The target is the sulfur carrier protein CysO, with this sequence: MPATGSTLAAVIDDLEANHAGLKDRLINDGKLHRFVNVYVNDEDVRFSGGLDTEVADGDSVTILPAVAGG

The starting antibody Fv, numbered sequentially along each chain: VH: EVQLVESGGSVVQPGRALRLSCAASGITLRRSAYYWVRQAPGKGLEWLGVIITISGTTYYADSVKGRFTISRDNSKNTLYLQMNSLRIEDTAVYYCAKELAIVIGMDPDDEVWGQGTTVTVSS VL: QSVLTQPRSVSGSPGQSVTISCTGTSSDVGAYNFVSWYQQHPGKAPKFMIYDVSRRASGVPDRFSGSKSGNTASLIISGLQAEDEADYYCSSIGSGGTRVFGGGTQLTVL

Backbone model:
């Protein structure tokens, strides 16, 4: 059975509707800003496709928008 | 209301170790990032390092790397700063802070700081 | 020495405006929009005031604003009040990927 899922990009677009300016804070030139950390079901999205990561209903999404690191 | 309370500061001799605690209330230590900052008497703020509580990943400032370790105990809702090989220049007020985080289905929150705990390294 | 340079002190009269600068490099303040500002009254913890260059934290009056041009961020405080007398710190993510603070600016309201 095929399932139509949202991407992280689509989730951020939906959040933008209620939080103007959020998308620009998180995304630069089609990619997550360096030092923006995003987790889907506690997994770092940089290891699962970045903005293309699949997000299903009920998934946990956490955005840490300015964590120093590296 | 989210609050952070640091404790464990004391007067210790150089070369000793000390563990500071940062107890969180009004939020669980999940899906966020927390950092430690110190302020020497009459001086500015110095970032020491960060922990991402989802993964346990840590990063440290060069000035304390190898001597200080940040950890957490989610069941006690508490962060720790383990300080080894303390030096006189480690004398400061130590703060913990919670980074701003966005969790889907929850309102964004502000960065929150504790009130600090004082460490004095003196012989 | 601080990576981010702030003036040691600034002053203004009640009702006036002051600007506190925070100068970094093209690899930190110039590269990212991760500038924050903190207010610290004597004997108190720093208070989170501004983030992402210009966004106010909850409960911060709109007479506090922030901006950035090139490698310099600015905190602008208009309509100065006596309680604004405090130390102010900027912060950013530095070129090495760690967070850095400015040296702090003492604001006096005369």
């Amino acid at each position: 059975m095929p399932a139509t899922g949202s991407t992280l990009a689509a989730v951020i677009d939906d959040l933008e509707a209620n939080h103007a300016g959020l998308k620009d804070r998180l995304i630069n030139d089609g990619k997550l800003h360096r030092f923006v950390n995003v987790y889907v079901n506690d997994e770092d999205v940089r290891f699962s496709g970045g903005l293309d990561t699949e997000v299903a209903d009920g998934d946990s999404v956490t955005i840490l928008p300015a964590v120093a690191g590296g | 209301e989210v609050q952070l309370v640091e404790s464990g500061g004391s007067v210790v001799q150089p070369g000793r170790a000390l563990r500071l605690s940062c107890a969180a209330s009004g939020i669980t230590l999940r899906r966020s990032a927390y950092y430690w900052v110190r302020q020497a008497p009459g001086k500015g703020l110095e970032w020491l390092g960060v922990i991402i509580t989802i993964s346990g990943t840590t990063y440290y400032a060069d000035s304390v790397k190898g001597r200080f370790t940040i950890s957490r105990d989610n069941s006690k809702n508490t962060l720790y700063l383990q300080m080894n090989s303390l030096r006189i220049e480690d004398t400061a007020v130590y703060y913990c802070a919670k980074e701003l985080a966005i969790v889907i289905g929850m309102d964004p929150d502000d960065e929150v700081w504790g009130q600090g705990t004082t460490v004095t390294v003196s012989s | 020495q601080s990576v981010l340079t702030q003036p040691r002190s600034v002053s203004g009269s009640p009702g006036q405006s002051v600007t506190i600068s925070c100068t970094g490099t093209s690899s930190d303040v110039g590269a990212y929009n991760f500038v924050s500002w903190y207010q610290q009254h004597p004997g108190k913890a720093p208070k989170f005031m501004i983030y992402d260059v210009s966004r106010r934290a909850s409960g911060v009056p709109d007479r506090f604003s922030g901006s950035k041009s090139g490698n310099t961020a600015s905190l602008i405080i208009s309509g100065l009040q006596a309680e604004d007398e405090a130390d102010y710190y900027c912060s950013s993510i530095g070129s090495g990927g760690t967070r850095v603070f400015g040296g702090g600016t003492q604001l006096t309201v005369l």

All structures and binding changes here are computer predictions, not experimental observations.

What happens with VL F34D and G97H? The pair is predicted to diminish binding. In the starting design, Phe34 in CDR-L1 lies against target Phe35 and Ala66, and Gly97 in CDR-L3 makes a backbone hydrogen bond with target Gly69. The variant cannot be placed reliably, but a charge may suit that nonpolar patch poorly, and histidine may constrain the loop.

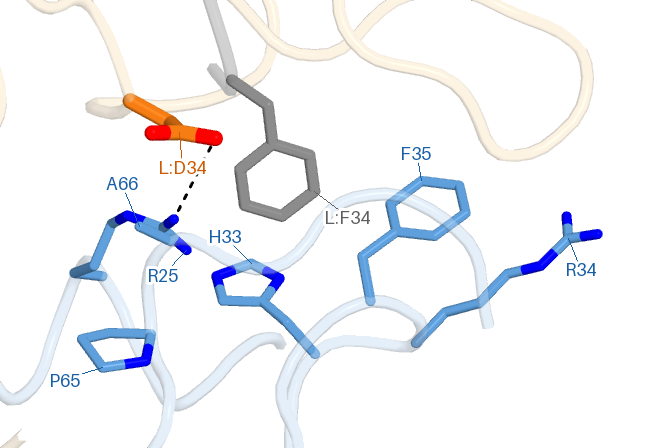
VL F34D near target Phe35 and Ala66, with the old side chain gray, the new one orange and target residues blue. In every panel, a dashed line is a polar contact in that particular model; a bond that most other predictions lack is treated as absent in the text.

How do VH A101W and VL I93S fare? They are predicted to diminish binding sharply, and no dependable model of the complex emerges. VH Ala101 only grazes target Ile63, Leu64 and Pro65, yet there may be no room for tryptophan. Serine, meanwhile, is too small and polar to reproduce the packing of VL Ile93 against target Phe35 and Ala68.

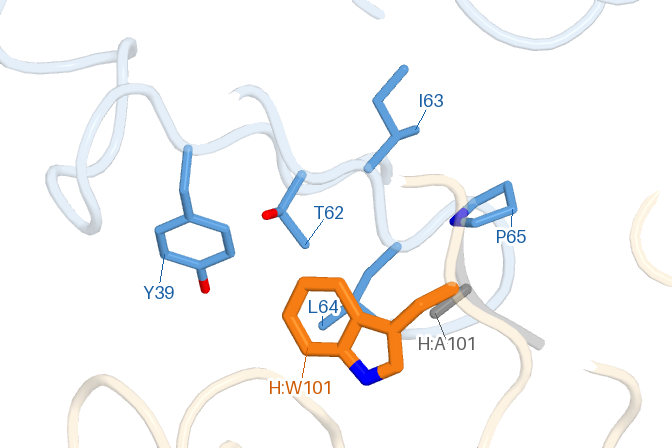
VH A101W beside target Ile63, Leu64 and Pro65.

What about VH V103E with VL R99M? Predicted binding is about the same, so the starting design stays. VH Glu103, like the valine, merely brushes target Val61 and Thr62. VL Met99 cannot make arginine's hydrogen bond to the target's Ala66 backbone, and VH Ile102 loses its packing on target Ile63. Neither contact seems indispensable here.

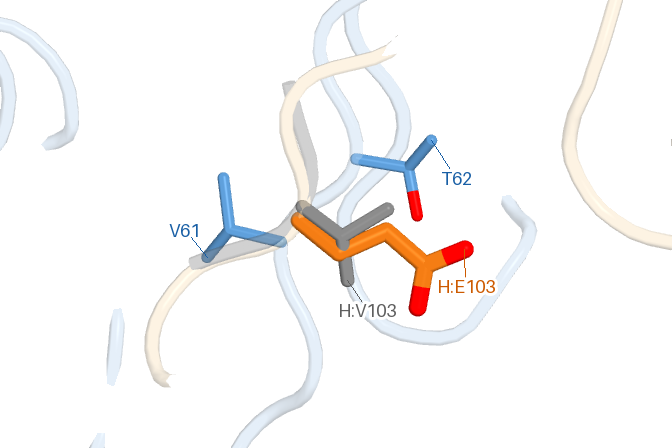
VH V103E beside target Val61 and Thr62.

What comes of VH V50F and I102T? The swaps are predicted to diminish binding, and the variant's position on the target is uncertain. Val50 in CDR-H2 rests on target Val67, where a ring could be cramped. Ile102 in CDR-H3 meets target Ile63 through both backbone and side chain; threonine could keep the hydrogen bond but offers less nonpolar surface.

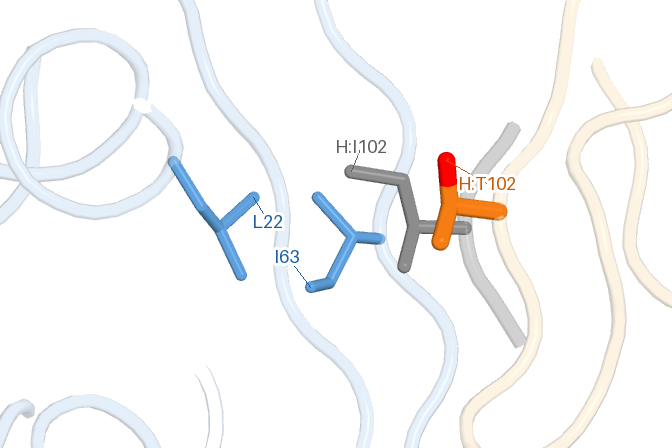
VH I102T with target Leu22 and Ile63.

And VH I52S with VL I93L and G97R? This variant is predicted to diminish binding greatly and yields no trustworthy complex. Serine removes the bulk that VH Ile52 sets against target Tyr39 and Val67. The VL swaps alter the residues meeting target Phe35, Ala68 and Gly69, so both chains may lose their hold on the C-terminal tail.

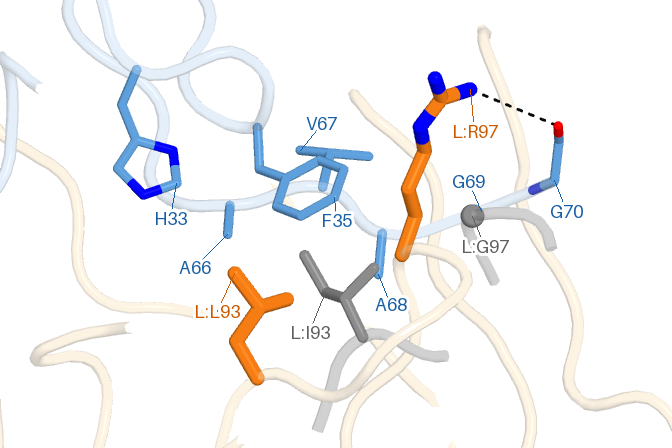
VL G97R and I93L near target Phe35, Ala68 and Gly69.

What do VL Y51M, I93L and R99N do together? They leave predicted binding essentially unchanged and are not kept. VL Leu93 still packs against target Phe35, though no longer Ala68, while VL Met51 and Asn99 make no lasting contact. VL Phe34 trades target Phe35 and Ala66 for Arg25, and VH Tyr59 and Ile102 pick up target Ala68 and Leu22, respectively, perhaps compensating. Leucine at VL 93 can evidently be tolerated.

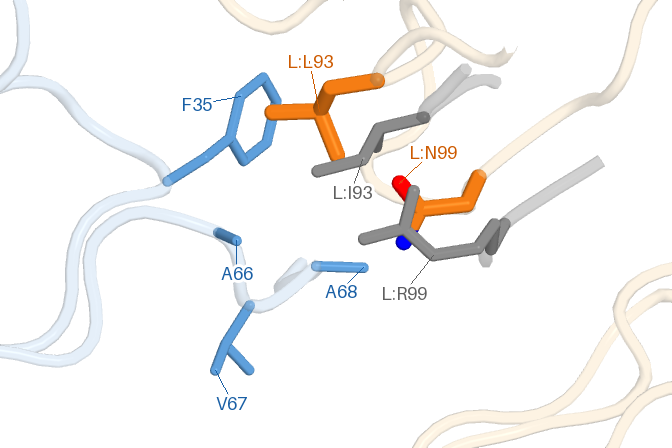
VL I93L and R99N near target Phe35, Ala66 and Ala68.

Where does VH S32D with VL I93M and G96H lead? The combination is predicted to diminish binding, though the contacts do not show why. VL Met93 preserves the packing on target Phe35 and Ala68, and VL His96 finds no steady partner. VH Asp32 grazes target Leu64 as serine did, so an unpaired charge beside that leucine is one possible cost.

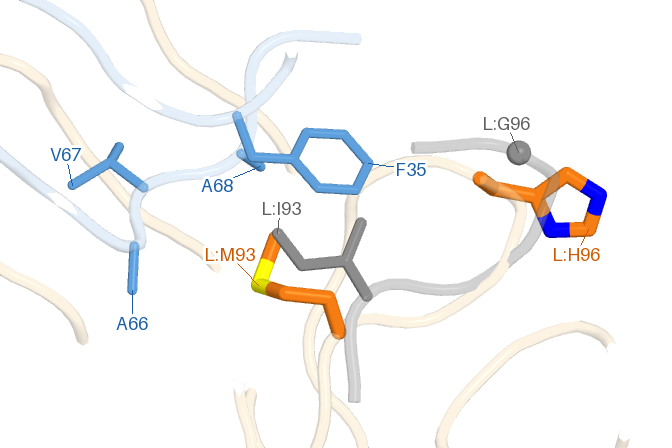
VL I93M and G96H with target Phe35 and Ala68.

What is the effect of VL F34Y and G94D? They are predicted to boost binding, and this variant becomes the working design. VL Tyr34 keeps an aromatic ring against target Phe35 and Ala66. VL Asp94 lightly touches Phe35, and neighboring VL Ser95 gains a backbone hydrogen bond to target Arg34. Replacing a flexible glycine may steady CDR-L3, although either swap could be responsible.

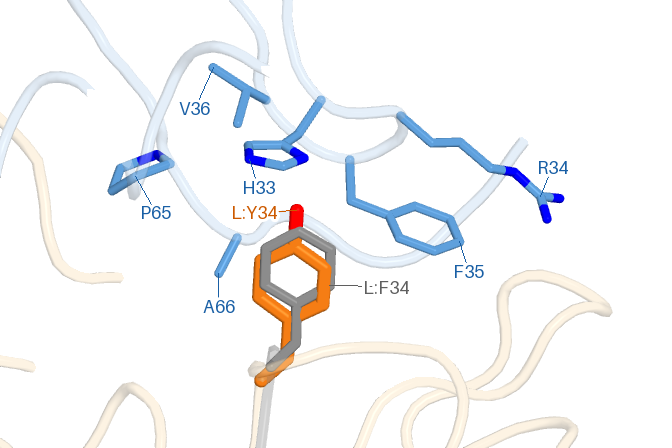
VL F34Y beside target Arg34, Phe35 and Ala66.

How does the working design take VH V50H and S55R with VL Y51F? The swaps are predicted to diminish binding, despite new contacts. VH His50 keeps target Val67 and hydrogen-bonds to the Ala68 backbone, VH Arg55 forms a salt bridge with target Glu43, and VL Phe51 leans on target Arg25. However, VH Trp47 loses target Ala68. Both rings tried at VH 50 occur in weaker variants, hinting that a compact side chain fits better.

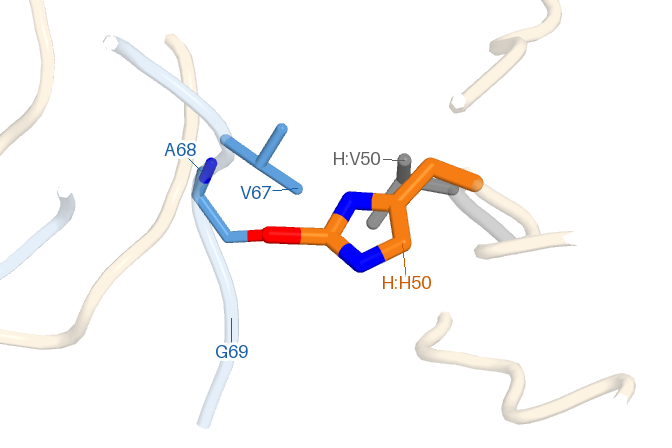
VH V50H beside target Val67, Ala68 and Gly69.

What follows from VH S32F, S55F and Y59Q? The prediction is that they diminish binding severely. VH Phe55 gains packing on target Tyr39, and VH Phe32 only skims target Leu64. VH Gln59 gives up tyrosine's contact with target Gly69 and Gly70, and VH Ile54 parts from target Thr62. Losing a flat surface for the glycine tail may contribute, as may the added bulk.

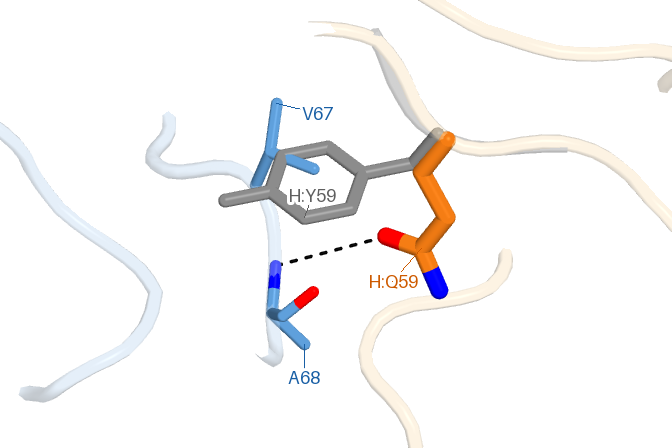
VH Y59Q near target Val67 and Ala68, with the old binder overlaid on the new pose.

What about VH R31H and L100E with VL G96S? These are predicted to boost binding, and all are carried into the working design. VH Glu100 still packs on target Pro65, as leucine did, and adds a salt bridge with target Arg25, which VL Tyr51 now also presses against. That charge pairing plausibly drives the gain, though it is not tested alone. VH His31 forfeits arginine's salt bridge with target Asp42, and VL Ser96 stays in light contact with target Arg34.

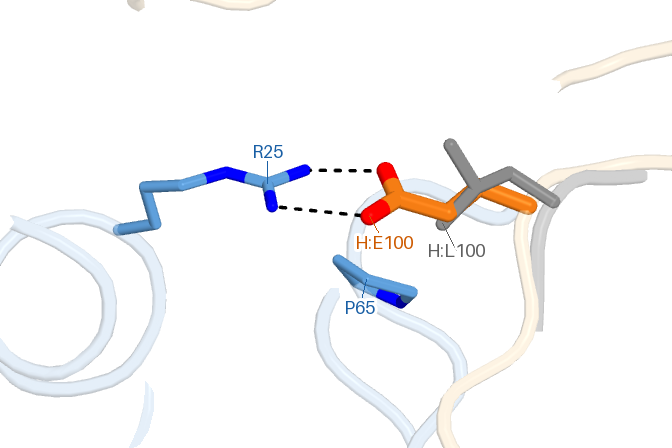
VH L100E with target Arg25 and Pro65.

How do VH A101P and VL D94E and R99K perform? They are predicted to diminish binding steeply, leaving no credible bound arrangement. The VL swaps conserve charge but change reach, near target Phe35 and at the hydrogen bond to Ala66. Proline could distort CDR-H3 right beside the backbone bond between VH Ile102 and target Ile63. Both replacements of VH Ala101 fall in much weaker variants, though neither comes alone.

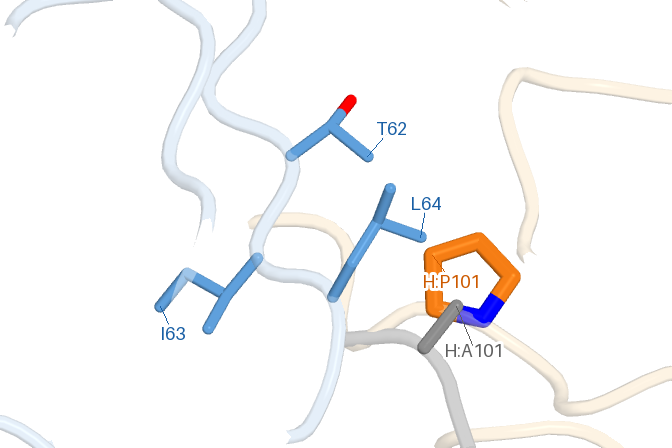
VH A101P beside target Thr62, Ile63 and Leu64.

What happens with VH R30W and VL T98A? The model expects them to diminish binding. In the working design, VH Arg30 forms a salt bridge with target Asp42. Tryptophan packs against that aspartate and hydrogen-bonds to it, but supplies no opposite charge, which likely matters. VL Ala98 skims target Ala68 just as threonine does.

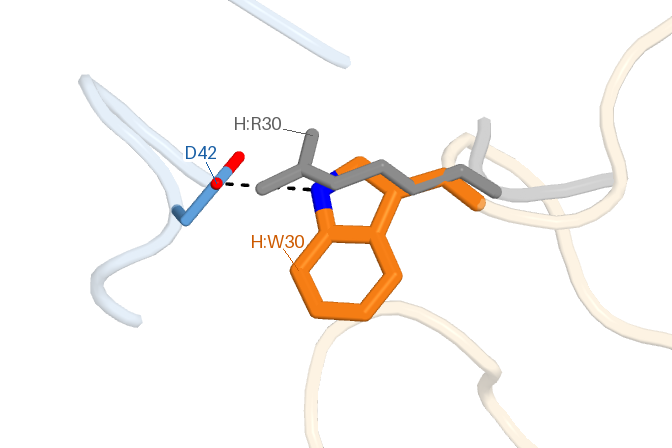
VH R30W beside target Asp42.

And VH S32W with I52F? This pair is predicted to diminish binding. VH Phe52 keeps target Val67 and reaches Asn37 and Leu64, but abandons Tyr39, while VH Trp32 makes only glancing contact with target Thr62 and Leu64. Isoleucine's branched shape may fit better between Tyr39 and Val67.

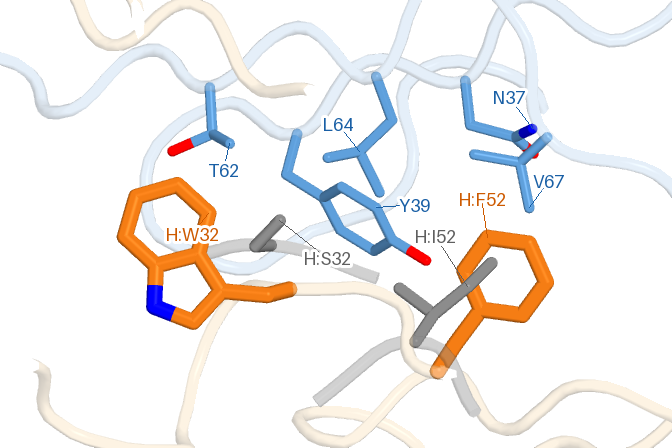
VH I52F and S32W near target Asn37, Tyr39, Leu64 and Val67.

What do VH Y59T and I102L bring? Predicted binding holds level, and the working design stands. VH Thr59 retains target Gly69 while releasing Gly70, so a ring there seems not to be essential. VH Leu102 preserves the backbone hydrogen bond with target Ile63 and packs on that residue instead of Leu22, exchanging one nonpolar contact for another.

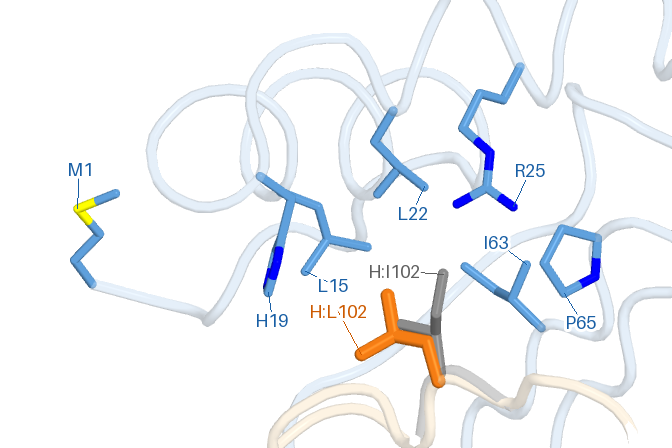
VH I102L near target Leu22 and Ile63.

How about VH G105S with VL R55K and S95Q? Together they are predicted to diminish binding. VL Lys55 still lies against target Arg25, with less close crowding of positive charges, but lacks arginine's hydrogen bond to the target's Gly21 backbone, a possible cause. VL Gln95 keeps the backbone bond to target Arg34, and VH Ser105 loses glycine's faint contact with target Met1.

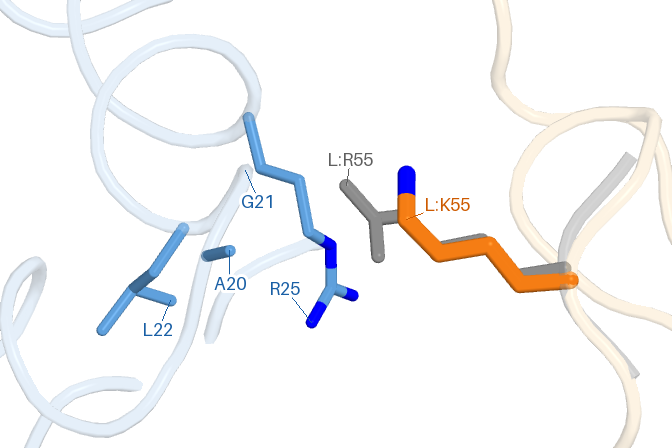
VL R55K beside target Gly21 and Arg25.

What results from VH E99T, I104Y and P108V? No appreciable change in binding is predicted, and the swaps are left out. VH Tyr104 keeps isoleucine's contacts with target Leu15 and Val61, including the backbone bond, while adding Val11 and a hydrogen bond to Asp14. VH Val108 touches target His19 instead of Met1, and VH Thr99 remains marginal near target Val67. A broader footprint brings no net gain here.

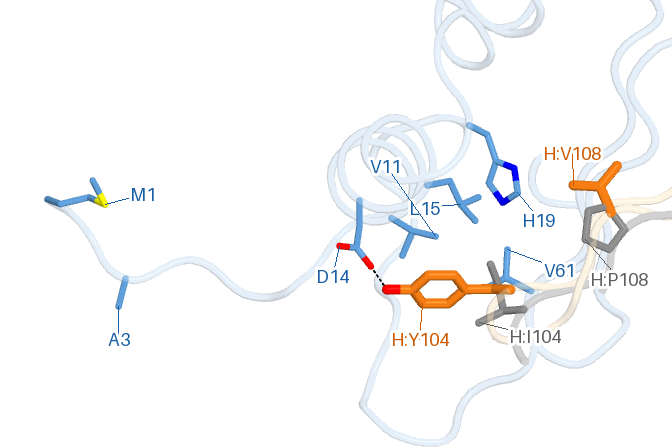
VH I104Y and P108V near target Met1, Asp14, Leu15, His19 and Val61.

The best design carries VH R31H and L100E with VL F34Y, G94D and G96S. It is predicted to bind far better than the start, with moderate confidence in the modelled interface.

Its sequence is: VH: EVQLVESGGSVVQPGRALRLSCAASGITLRHSAYYWVRQAPGKGLEWLGVIITISGTTYYADSVKGRFTISRDNSKNTLYLQMNSLRIEDTAVYYCAKEEAIVIGMDPDDEVWGQGTTVTVSS VL: QSVLTQPRSVSGSPGQSVTISCTGTSSDVGAYNYVSWYQQHPGKAPKFMIYDVSRRASGVPDRFSGSKSGNTASLIISGLQAEDEADYYCSSIDSSGTRVFGGGTQLTVL

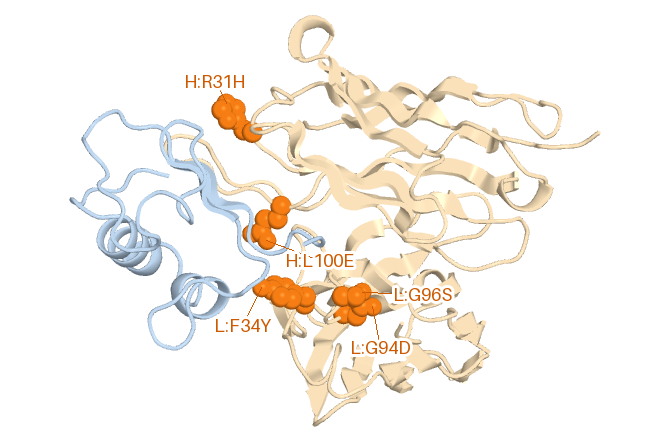
The final complex, with the target pale blue, the binder pale orange and changed side chains as orange spheres.

For CysO, the predictions favor a nonpolar cradle for the tail: compact VH Val50 and branched Ile52 against target Val67, VH Trp47 and an aliphatic VL 93 against Ala68, and an aromatic VL 34 against Phe35 and Ala66. Hydrophobic residues at VH 102 and 104 cover target Leu22 and Leu15 while their backbones pair with Ile63 and Val61. Around these, the models favor VH Glu100 and VL Asp52 opposite target Arg25, VH Arg30 opposite Asp42, and hydrogen bonds from VL Arg55 to target Gly21 and from VL Ser95 to target Arg34.

The predictions argue against rings at VH 50 or 52, bulk or charge at VH 32, tryptophan or proline at VH 101, large residues at VL 97, and small polar or charged replacements at VH 52, VL 34 and VL 93. Each caution is inferred from swaps made in combination.